The target is a lipid/polyisoprenoid-binding YceI-like domain-containing protein from Alphaproteobacteria.

Target sequence: MFRSFQTFLCASAAAALFAAGSAGAAQFKTDQGHTEVNFGWSHAGVSMQSAEFTVADGTLDLDPENPGEAKLNVTIKADSLNSGFGPLDDHLKSKDFLEVETYPEITFTSTSVEVTGEKTANVTGDLTIHGTTKPVTLATELTHIGPHPLGGVIDYYKGEWIAFTAETEIDHMAFGVGGFSTGPISISIVTEMKSAE

Starting nanobody, numbered sequentially along the chain: QVQLVESGGGSVQAGGSLRLSCAASGVTISSYIMGWFRQAPGKQREFVAAISSGGDITYYADSVKGRFTITRDNAKNTMYLQMDSLKPEDTAVYYCNAYKFGRSRGYTMYWGQGTQVTVSS

This is the structural model for those sequences.
């Protein structure tokens, strides 16, 4: 039985989870089928538009007794951009914007974790887009930790799982990306991650 | 009910200043991106400025850069537009706007009713 991200600050819950002699951080890896990386923007106030990246590989190193020391690493394939309309995808991938042939990956490497509530934390890290790296803070909310509810019926879901949402806003022009938004870019992430072991 | 109410409009001589406010009720703006648009007589509505939910990212139309400053006070549930060095070309109805993307790529967007700004030469 595993307590929430917040409950690692509660010695009794953390001790019960690791009573079997676990000795270190658990590693979780993204389940690509249940990981969504969405971004949204304002098109001159006329409409709010959105797109996604369909390929994102992430790892989370989490020691349940030290959640503030968790490490998150994400690599996104920039050419996996999908707006649902090919000509827009081509334009956003072009030299005018993401320039994916030169900068094929978008990366996030966490540098600090600040627990902000029982199930919430701010994860700050180095976000690299279009060859430029800047610090960005993700507002995260834990939605699940422990055995997956389907683990009793489907072998793939056996073991320990973590799920959370992450949200932030960025200035894409500060990364050298052409100004396709009339406001900050909203980023919204939903992910299920499976224990690697 | 959600309302965005602009205030602070009025008449001013060229070179003068005005400060617009957008007060929100029925919604807490701390999770919303906010902005200002304007519509002059006989013209289409145009973008003026935008500000991130935390206030750390701002955007400005080229025509107002260096003269206008967008800010927000989330504790007062209010956004502001400080307009300095006003020109007759800034004469318009000014609208505040708030939007937020949801988890499922949906969005929520609100508009105010507008406040008149008139700049005399």
């Amino acid at each position: 039985m595993f307590r929430s991200f917040q409950t690692f600050l509660c010695a009794s819950a953390a001790a019960a989870l690791f009573a079997a002699g676990s000795a270190g951080a658990a590693q979780f890896k993204t389940d690509q089928g249940h990981t969504e990386v969405n971004f949204g923007w304002s098109h001159a106030g006329v409409s709010m538009q959105s797109a996604e990246f369909t390929v994102a590989d992430g790892t989370l190193d989490l020691d349940p007794e030290n959640p503030g020391e968790a490490k998150l690493n994400v690599t996104i394939k920039a050419d996996s951009l999908n707006s649902g309309f090919g000509p827009l995808d081509d334009h956003l991938k072009s030299k005018d914007f993401l320039e994916v042939e030169t900068y094929p990956e978008i990366t996030f490497t966490s540098t600090s974790v600040e627990v902000t509530g029982e199930k919430t934390a701010n994860v700050t890290g180095d976000l690299t887009i279009h060859g430029t790296t800047k610090p960005v803070t993700l507002a995260t909310e834990l939605t699940h930790i422990g055995p997956h509810p389907l683990g009793g019926v489907i072998d793939y879901y056996k073991g320990e799982w973590i799920a959370f949402t992450a949200e932030t806003e960025i200035d894409h022009m500060a990364f050298g990306v052409g100004g396709f938004s009339t406001g900050p870019i909203s980023i919204s992430i939903v992910t299920e991650m499976k224990s690697a072991e | 009910q959600v309302q965005l109410v602009e205030s602070g409009g009025g008449s001013v001589q060229a070179g003068g200043s005005l400060r617009l406010s957008c007060a929100a009720s029925g919604v807490t703006i701390s999770s919303y991106i906010m902005g200002w648009f304007r519509q002059a007589p006989g013209k289409q509505r145009e973008f003026v400025a935008a500000i991130s939910s935390g206030g750390d990212i701002t955007y400005y139309a080229d025509s107002v850069k260096g003269r206008f400053t967008i800010t927000r006070d989330n504790a007062k549930n209010t956004m502001y537009l400080q307009m300095d060095s006003l020109k007759p070309e800034d004469t318009a109805v000014y609208y505040c706007n708030a939007y937020k993307f949801g988890r499922s790529r949906g969005y929520t967007m609100y508009w105010g009713q507008g406040t008149q700004v008139t700049v005399s030469s």

None of these binders was made or tested, and all structures and binding effects are computed predictions.

## Mutant 1: Y99P, R105Y, Y107Q

These CDR3 replacements are predicted to destabilize the complex greatly, and no reliable binding mode emerges. In the starting nanobody, Y99 and Y107 both lie against target M48, while R105 hydrogen-bonds to the side chain and backbone of target S50. The mutant removes the original aromatic rings and the arginine together, so their contributions cannot be separated. The starting sequence remains the working design.

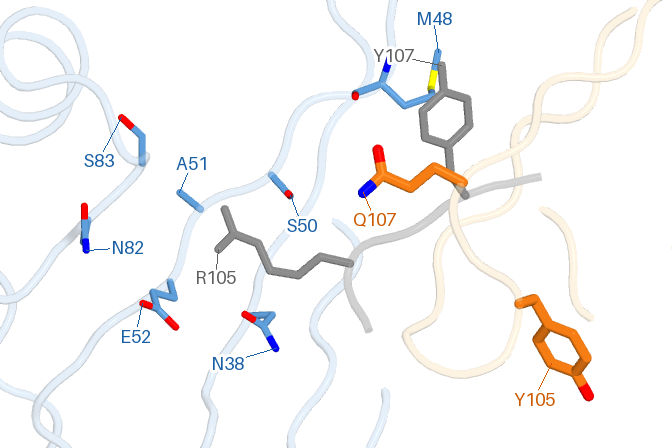
R105Y and Y107Q laid onto the earlier pose near target N38, M48 and S50, with old side chains gray, new ones orange and target residues blue. Only one of the repeated predictions is pictured each time, with dashes for its possible hydrogen bonds; the text follows the consensus of the predictions, so the two can differ.

## Mutant 2: I57L, R103P

Predicted affinity is higher. In CDR2, L57 keeps isoleucine's packing against target I170 and D171 but gives up P184. In CDR3, position 103 only grazes the target strands, whether it is arginine or proline. The contacts do not explain the gain, although proline may help by restricting the loop's flexibility. Both replacements enter the working design.

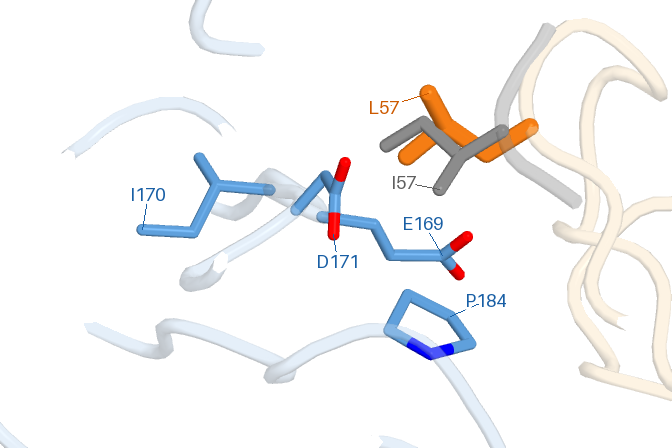
I57L beside target E169, I170, D171 and P184.

## Mutant 3: S53A, Y99L

The calculation strongly disfavors this pair and cannot place the binder with confidence. Binder S53 hydrogen-bonds to target E169 through both its backbone and its hydroxyl, and alanine lacks the hydroxyl. Leucine changes the shape of the side chain that meets target S42 and M48. Either replacement, or their combination, could be responsible, and neither is kept.

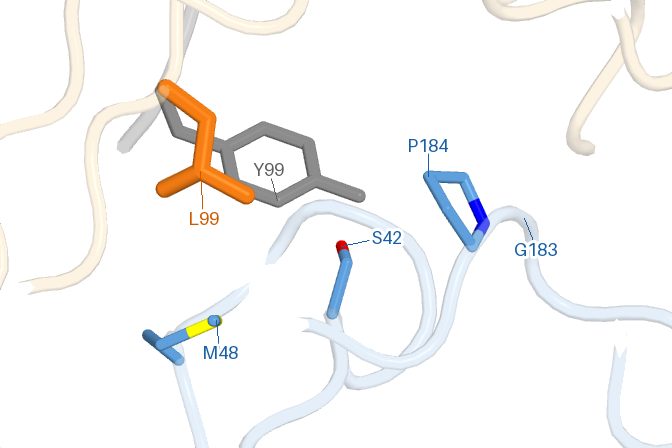
Y99L with target S42, M48, G183 and P184.

## Mutant 4: I33R, Y107S

The result is a large predicted loss. In CDR1, I33 rests on target E169 and P184, whereas R33 retains only P184 and makes no salt bridge with the glutamate. Binder S107 still touches target M48, but nearby binder F101 leaves W41 and M48 for N38, F39 and S50. Removing the tyrosine ring may let CDR3 rearrange. The working design is unchanged.

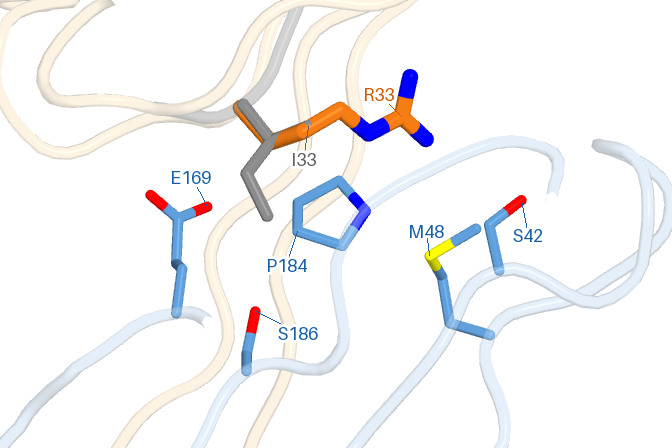
I33R with target M48, E169, P184 and S186.

## Mutant 5: G102K, Y107S

This combination is predicted to be harmful. Binder G102 lightly brushes target S188, and lysine finds no lasting partner in its place. S107 again stays on target M48 while F101 shifts away from W41. Binder R105 also loses its packing on target N38 and its hydrogen bond to the S50 backbone, so the cost may lie with the disturbed neighbors. Both replacements are dropped.

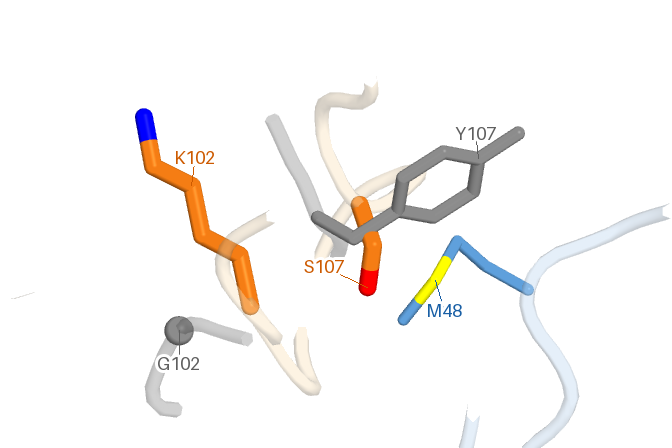
Y107S and G102K, shown with target M48.

## Mutant 6: G54A, Y99V, S104G

Together these are predicted to stabilize the complex. Binder V99 keeps tyrosine's contact with target M48 and releases S42. Position 54 has no persistent target contact before or after, and 104 stays at the fringe, near target E36 and N38.

The more suggestive changes are elsewhere in CDR3. K100 forms a salt bridge with target E167, and F101 trades W41 for N38 and F39, although M109 leaves target M48. A compact valine and a flexible glycine may let the loop settle better against the strands, but no single replacement can be credited. All three join the working design.

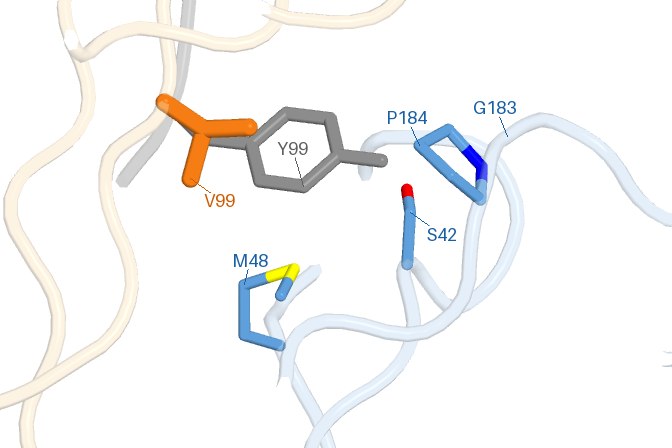
Y99V with target S42, M48, G183 and P184.

## Mutant 7: F101N, G102D, Y107F

Predicted affinity is far lower, with no dependable pose. Binder F101 spreads across target N38, F39, G40, M48, S50, S186 and S188, a surface that a small, polar asparagine probably cannot cover. D102 also brings negative charge toward a face bearing target E167, and F107 lacks tyrosine's hydroxyl. The working design stands.

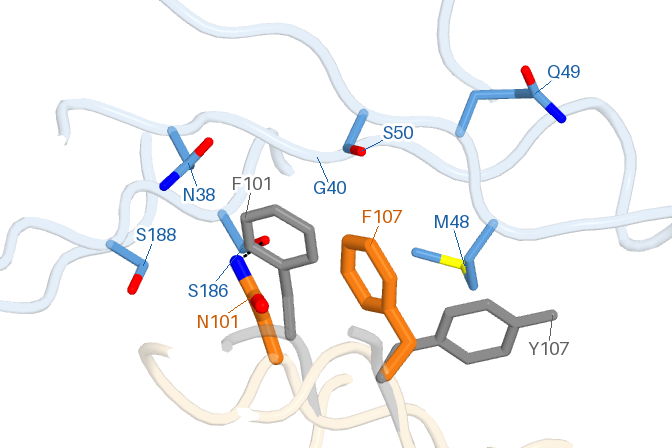
F101N and Y107F near target N38, G40, M48, S50 and S186.

## Mutant 8: P103R, Y107S

This mutant is strongly disfavored by the calculation. The restored binder R103 makes a salt bridge with target E36 and packs against N38, where proline offered only glancing contacts. However, binder K100 loses its bridge to E167, F101 leaves M48, R105 leaves N38, and S107 lacks tyrosine's contact with S47. The new charge pair apparently cannot repay these losses, and neither replacement is retained.

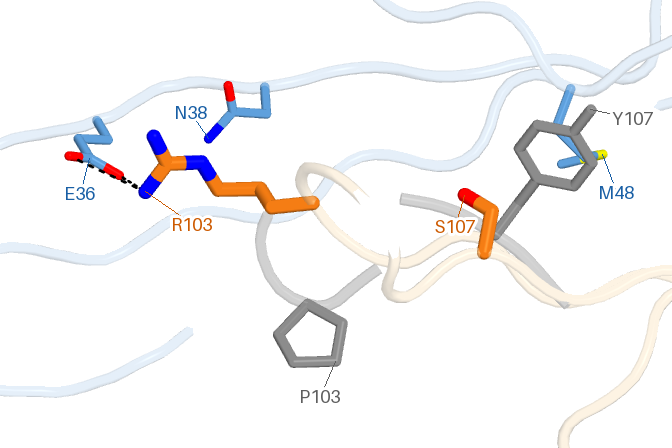
P103R and Y107S near target E36, N38 and M48, with the old binder laid onto the new pose.

## Mutant 9: F101L, Y107R

A predicted loss follows. Binder L101 keeps target N38, F39, S186 and S188 but no longer reaches G40, M48 or S50. R107 stays on target M48 and exchanges S47 for a hydrogen bond to S50, while binder K100 separates from E167. Hydrophobic character alone may be insufficient at 101, where the flat ring covers more surface. The mutant is set aside.

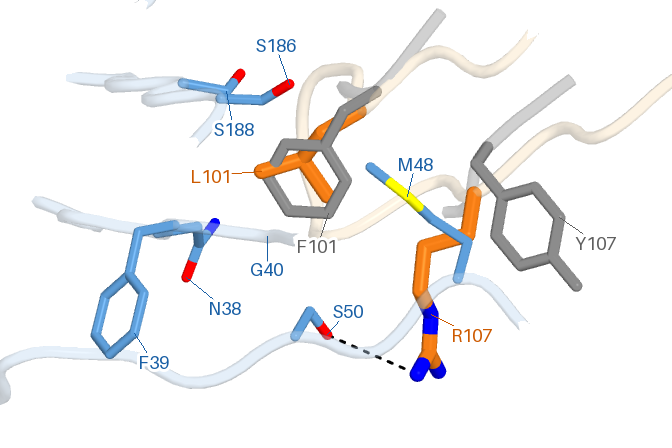
F101L and Y107R among target N38, F39, G40, M48, S50 and S188.

## Mutant 10: L57E, Y59S

These CDR2 replacements are predicted to be very harmful, and the binder's placement becomes uncertain. Binder Y59 hydrogen-bonds to target D171 and lays its ring against M173, G183 and P184. Serine keeps a hydroxyl but is probably too short for either job. Glutamate at 57 would also put a negative charge beside target D171. The working design keeps L57 and Y59.

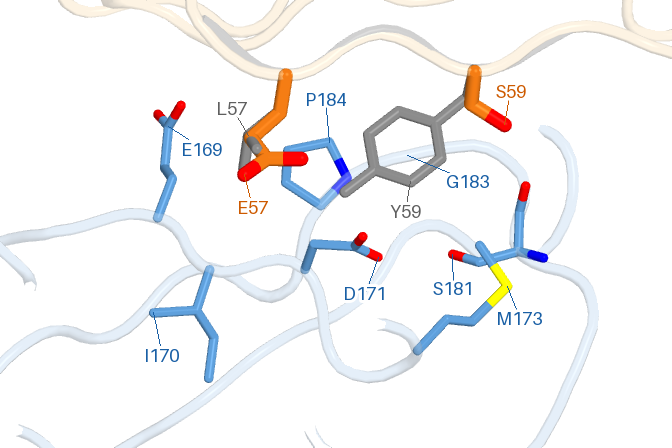
Y59S and L57E laid onto the earlier pose near target I170, D171, M173 and P184.

## Mutant 11: A50G, Y107W

The calculation disfavors this pair. Binder G50 loses alanine's faint contact with target T182 and G183. W107 keeps target M48, leaves S47, reaches G40 and W41, and hydrogen-bonds to the Q49 backbone. Binder R105 gains a salt bridge with E52 but loses its hydrogen bond to S83, and F101 comes off M48. The larger ring may be competing with F101 for the same patch. Neither replacement is carried forward.

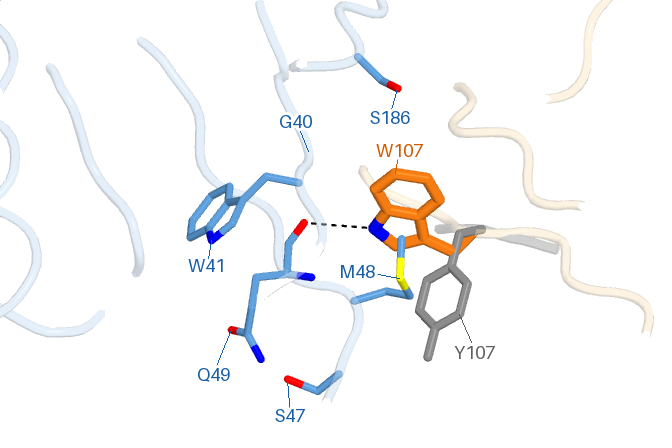
Y107W with target G40, W41, S47, M48 and Q49.

## Mutant 12: L57F, Y59H, F101W

This set is predicted to destabilize the complex substantially. Binder F57 adds contacts with target E169 and P184. H59 hydrogen-bonds to D171, S181 and the G183 backbone, but gives up tyrosine's packing on M173 and P184. W101 picks up target W41 while losing N38, F39, S50 and S188, and the K100 bridge to E167 disappears. Ring shape seems to matter more than the added contacts. The working design is retained.

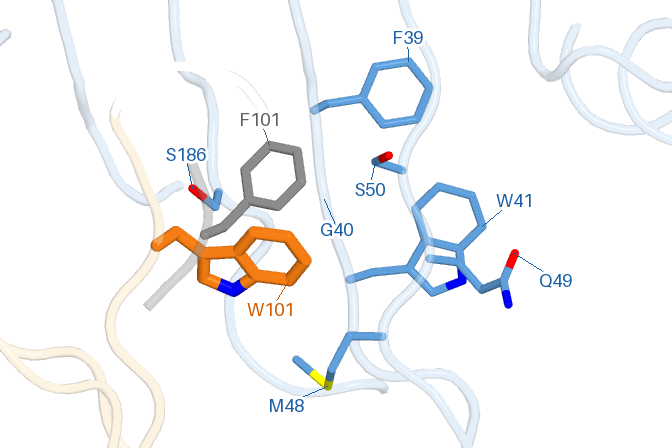
F101W with target F39, G40, W41, M48, S50 and S186.

## Mutant 13: S52H, L57R, G104H

The predicted loss is large, and no convincing complex is obtained. Binder S52 just reaches target E169 and P184, and G104 skims E36, N38 and S188. Such light contacts need not mean spare room, so histidine could crowd either site. Arginine at 57 might seem suited to target D171, but it replaces leucine's nonpolar packing on I170. All three replacements are discarded.

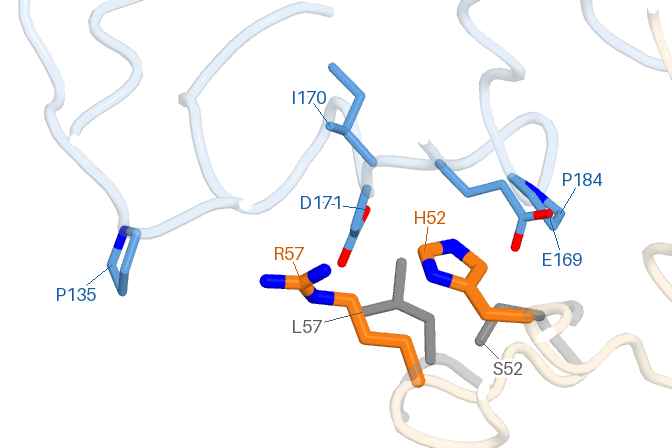
S52H and L57R near target E169, I170, D171 and P184.

## Mutant 14: S52Y, Y107L

Predicted affinity falls sharply, again without a trustworthy pose. As in the previous mutant, a ring replaces the small binder serine beside target E169 and P184, which is consistent with limited space there. Leucine also removes the aromatic ring that meets target S47 and M48, so position 52 cannot take all the blame. The working design does not change.

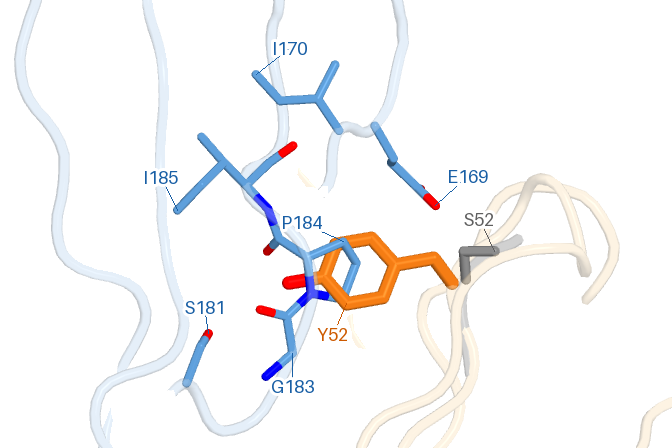
S52Y laid onto the earlier pose near target E169, I170, G183 and P184.

## Mutant 15: I33R, S53A, Y107F

This trio is predicted to be harmful. Binder R33 now forms a salt bridge with target E169, but A53 keeps only the backbone hydrogen bond to that residue. F107 holds target M48 and exchanges S47 for G40. In the framework, F37 loses target A44 and G45, and F47 loses T182, suggesting that the whole nanobody sits differently. The replacements are not adopted.

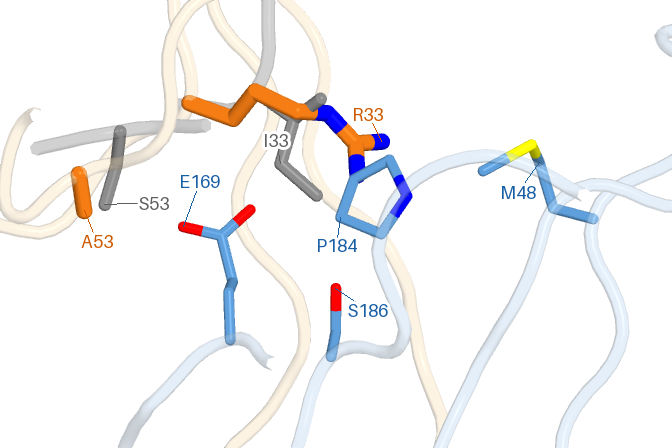
I33R and S53A with target M48, E169, P184 and S186.

## The final design and the target's preferences

The best design is mutant 6, carrying G54A, I57L, Y99V, R103P and S104G. It shows a large predicted gain over the start, with a confidently modelled interface.

Final sequence: QVQLVESGGGSVQAGGSLRLSCAASGVTISSYIMGWFRQAPGKQREFVAAISSAGDLTYYADSVKGRFTITRDNAKNTMYLQMDSLKPEDTAVYYCNAVKFGPGRGYTMYWGQGTQVTVSS

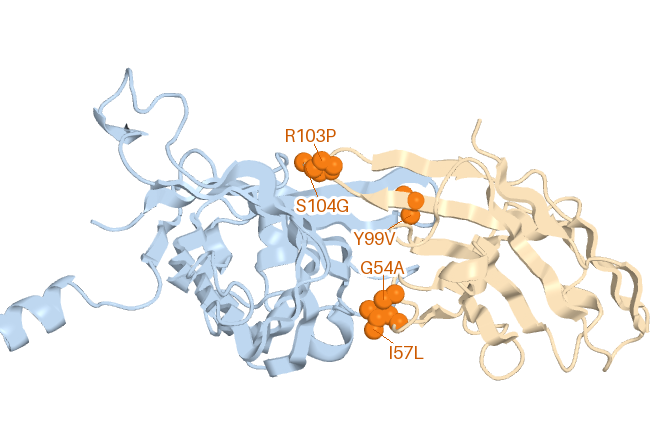
The whole final complex, with the target pale blue, the binder pale orange and side chains that differ from the start as orange spheres.

Every mutant combines replacements, so preferences at single positions are inferences. On the target strands around N38, M48 and S50, the predictions favor phenylalanine at binder position 101, with compact V99 and aromatic Y107 beside M48. Long, basic side chains supply the polar contacts: K100 pairs with target E167, and R105 hydrogen-bonds to S50 and S83. P103 and G104 appear to suit the edge of this patch.

Around target E169, D171 and P184, the predictions favor aliphatic I33 and L57, a small residue at 52, the hydroxyl of S53, and both the ring and hydroxyl of Y59. Framework F37, F47 and W111 add aromatic packing on the target loops around G45 and T182.

The calculations argue against bulk at binder position 52, charge at 57 or 102, and replacing Y59, F101 or Y107, even with another ring. They also disfavor new salt bridges or hydrogen bonds that come at the expense of established packing.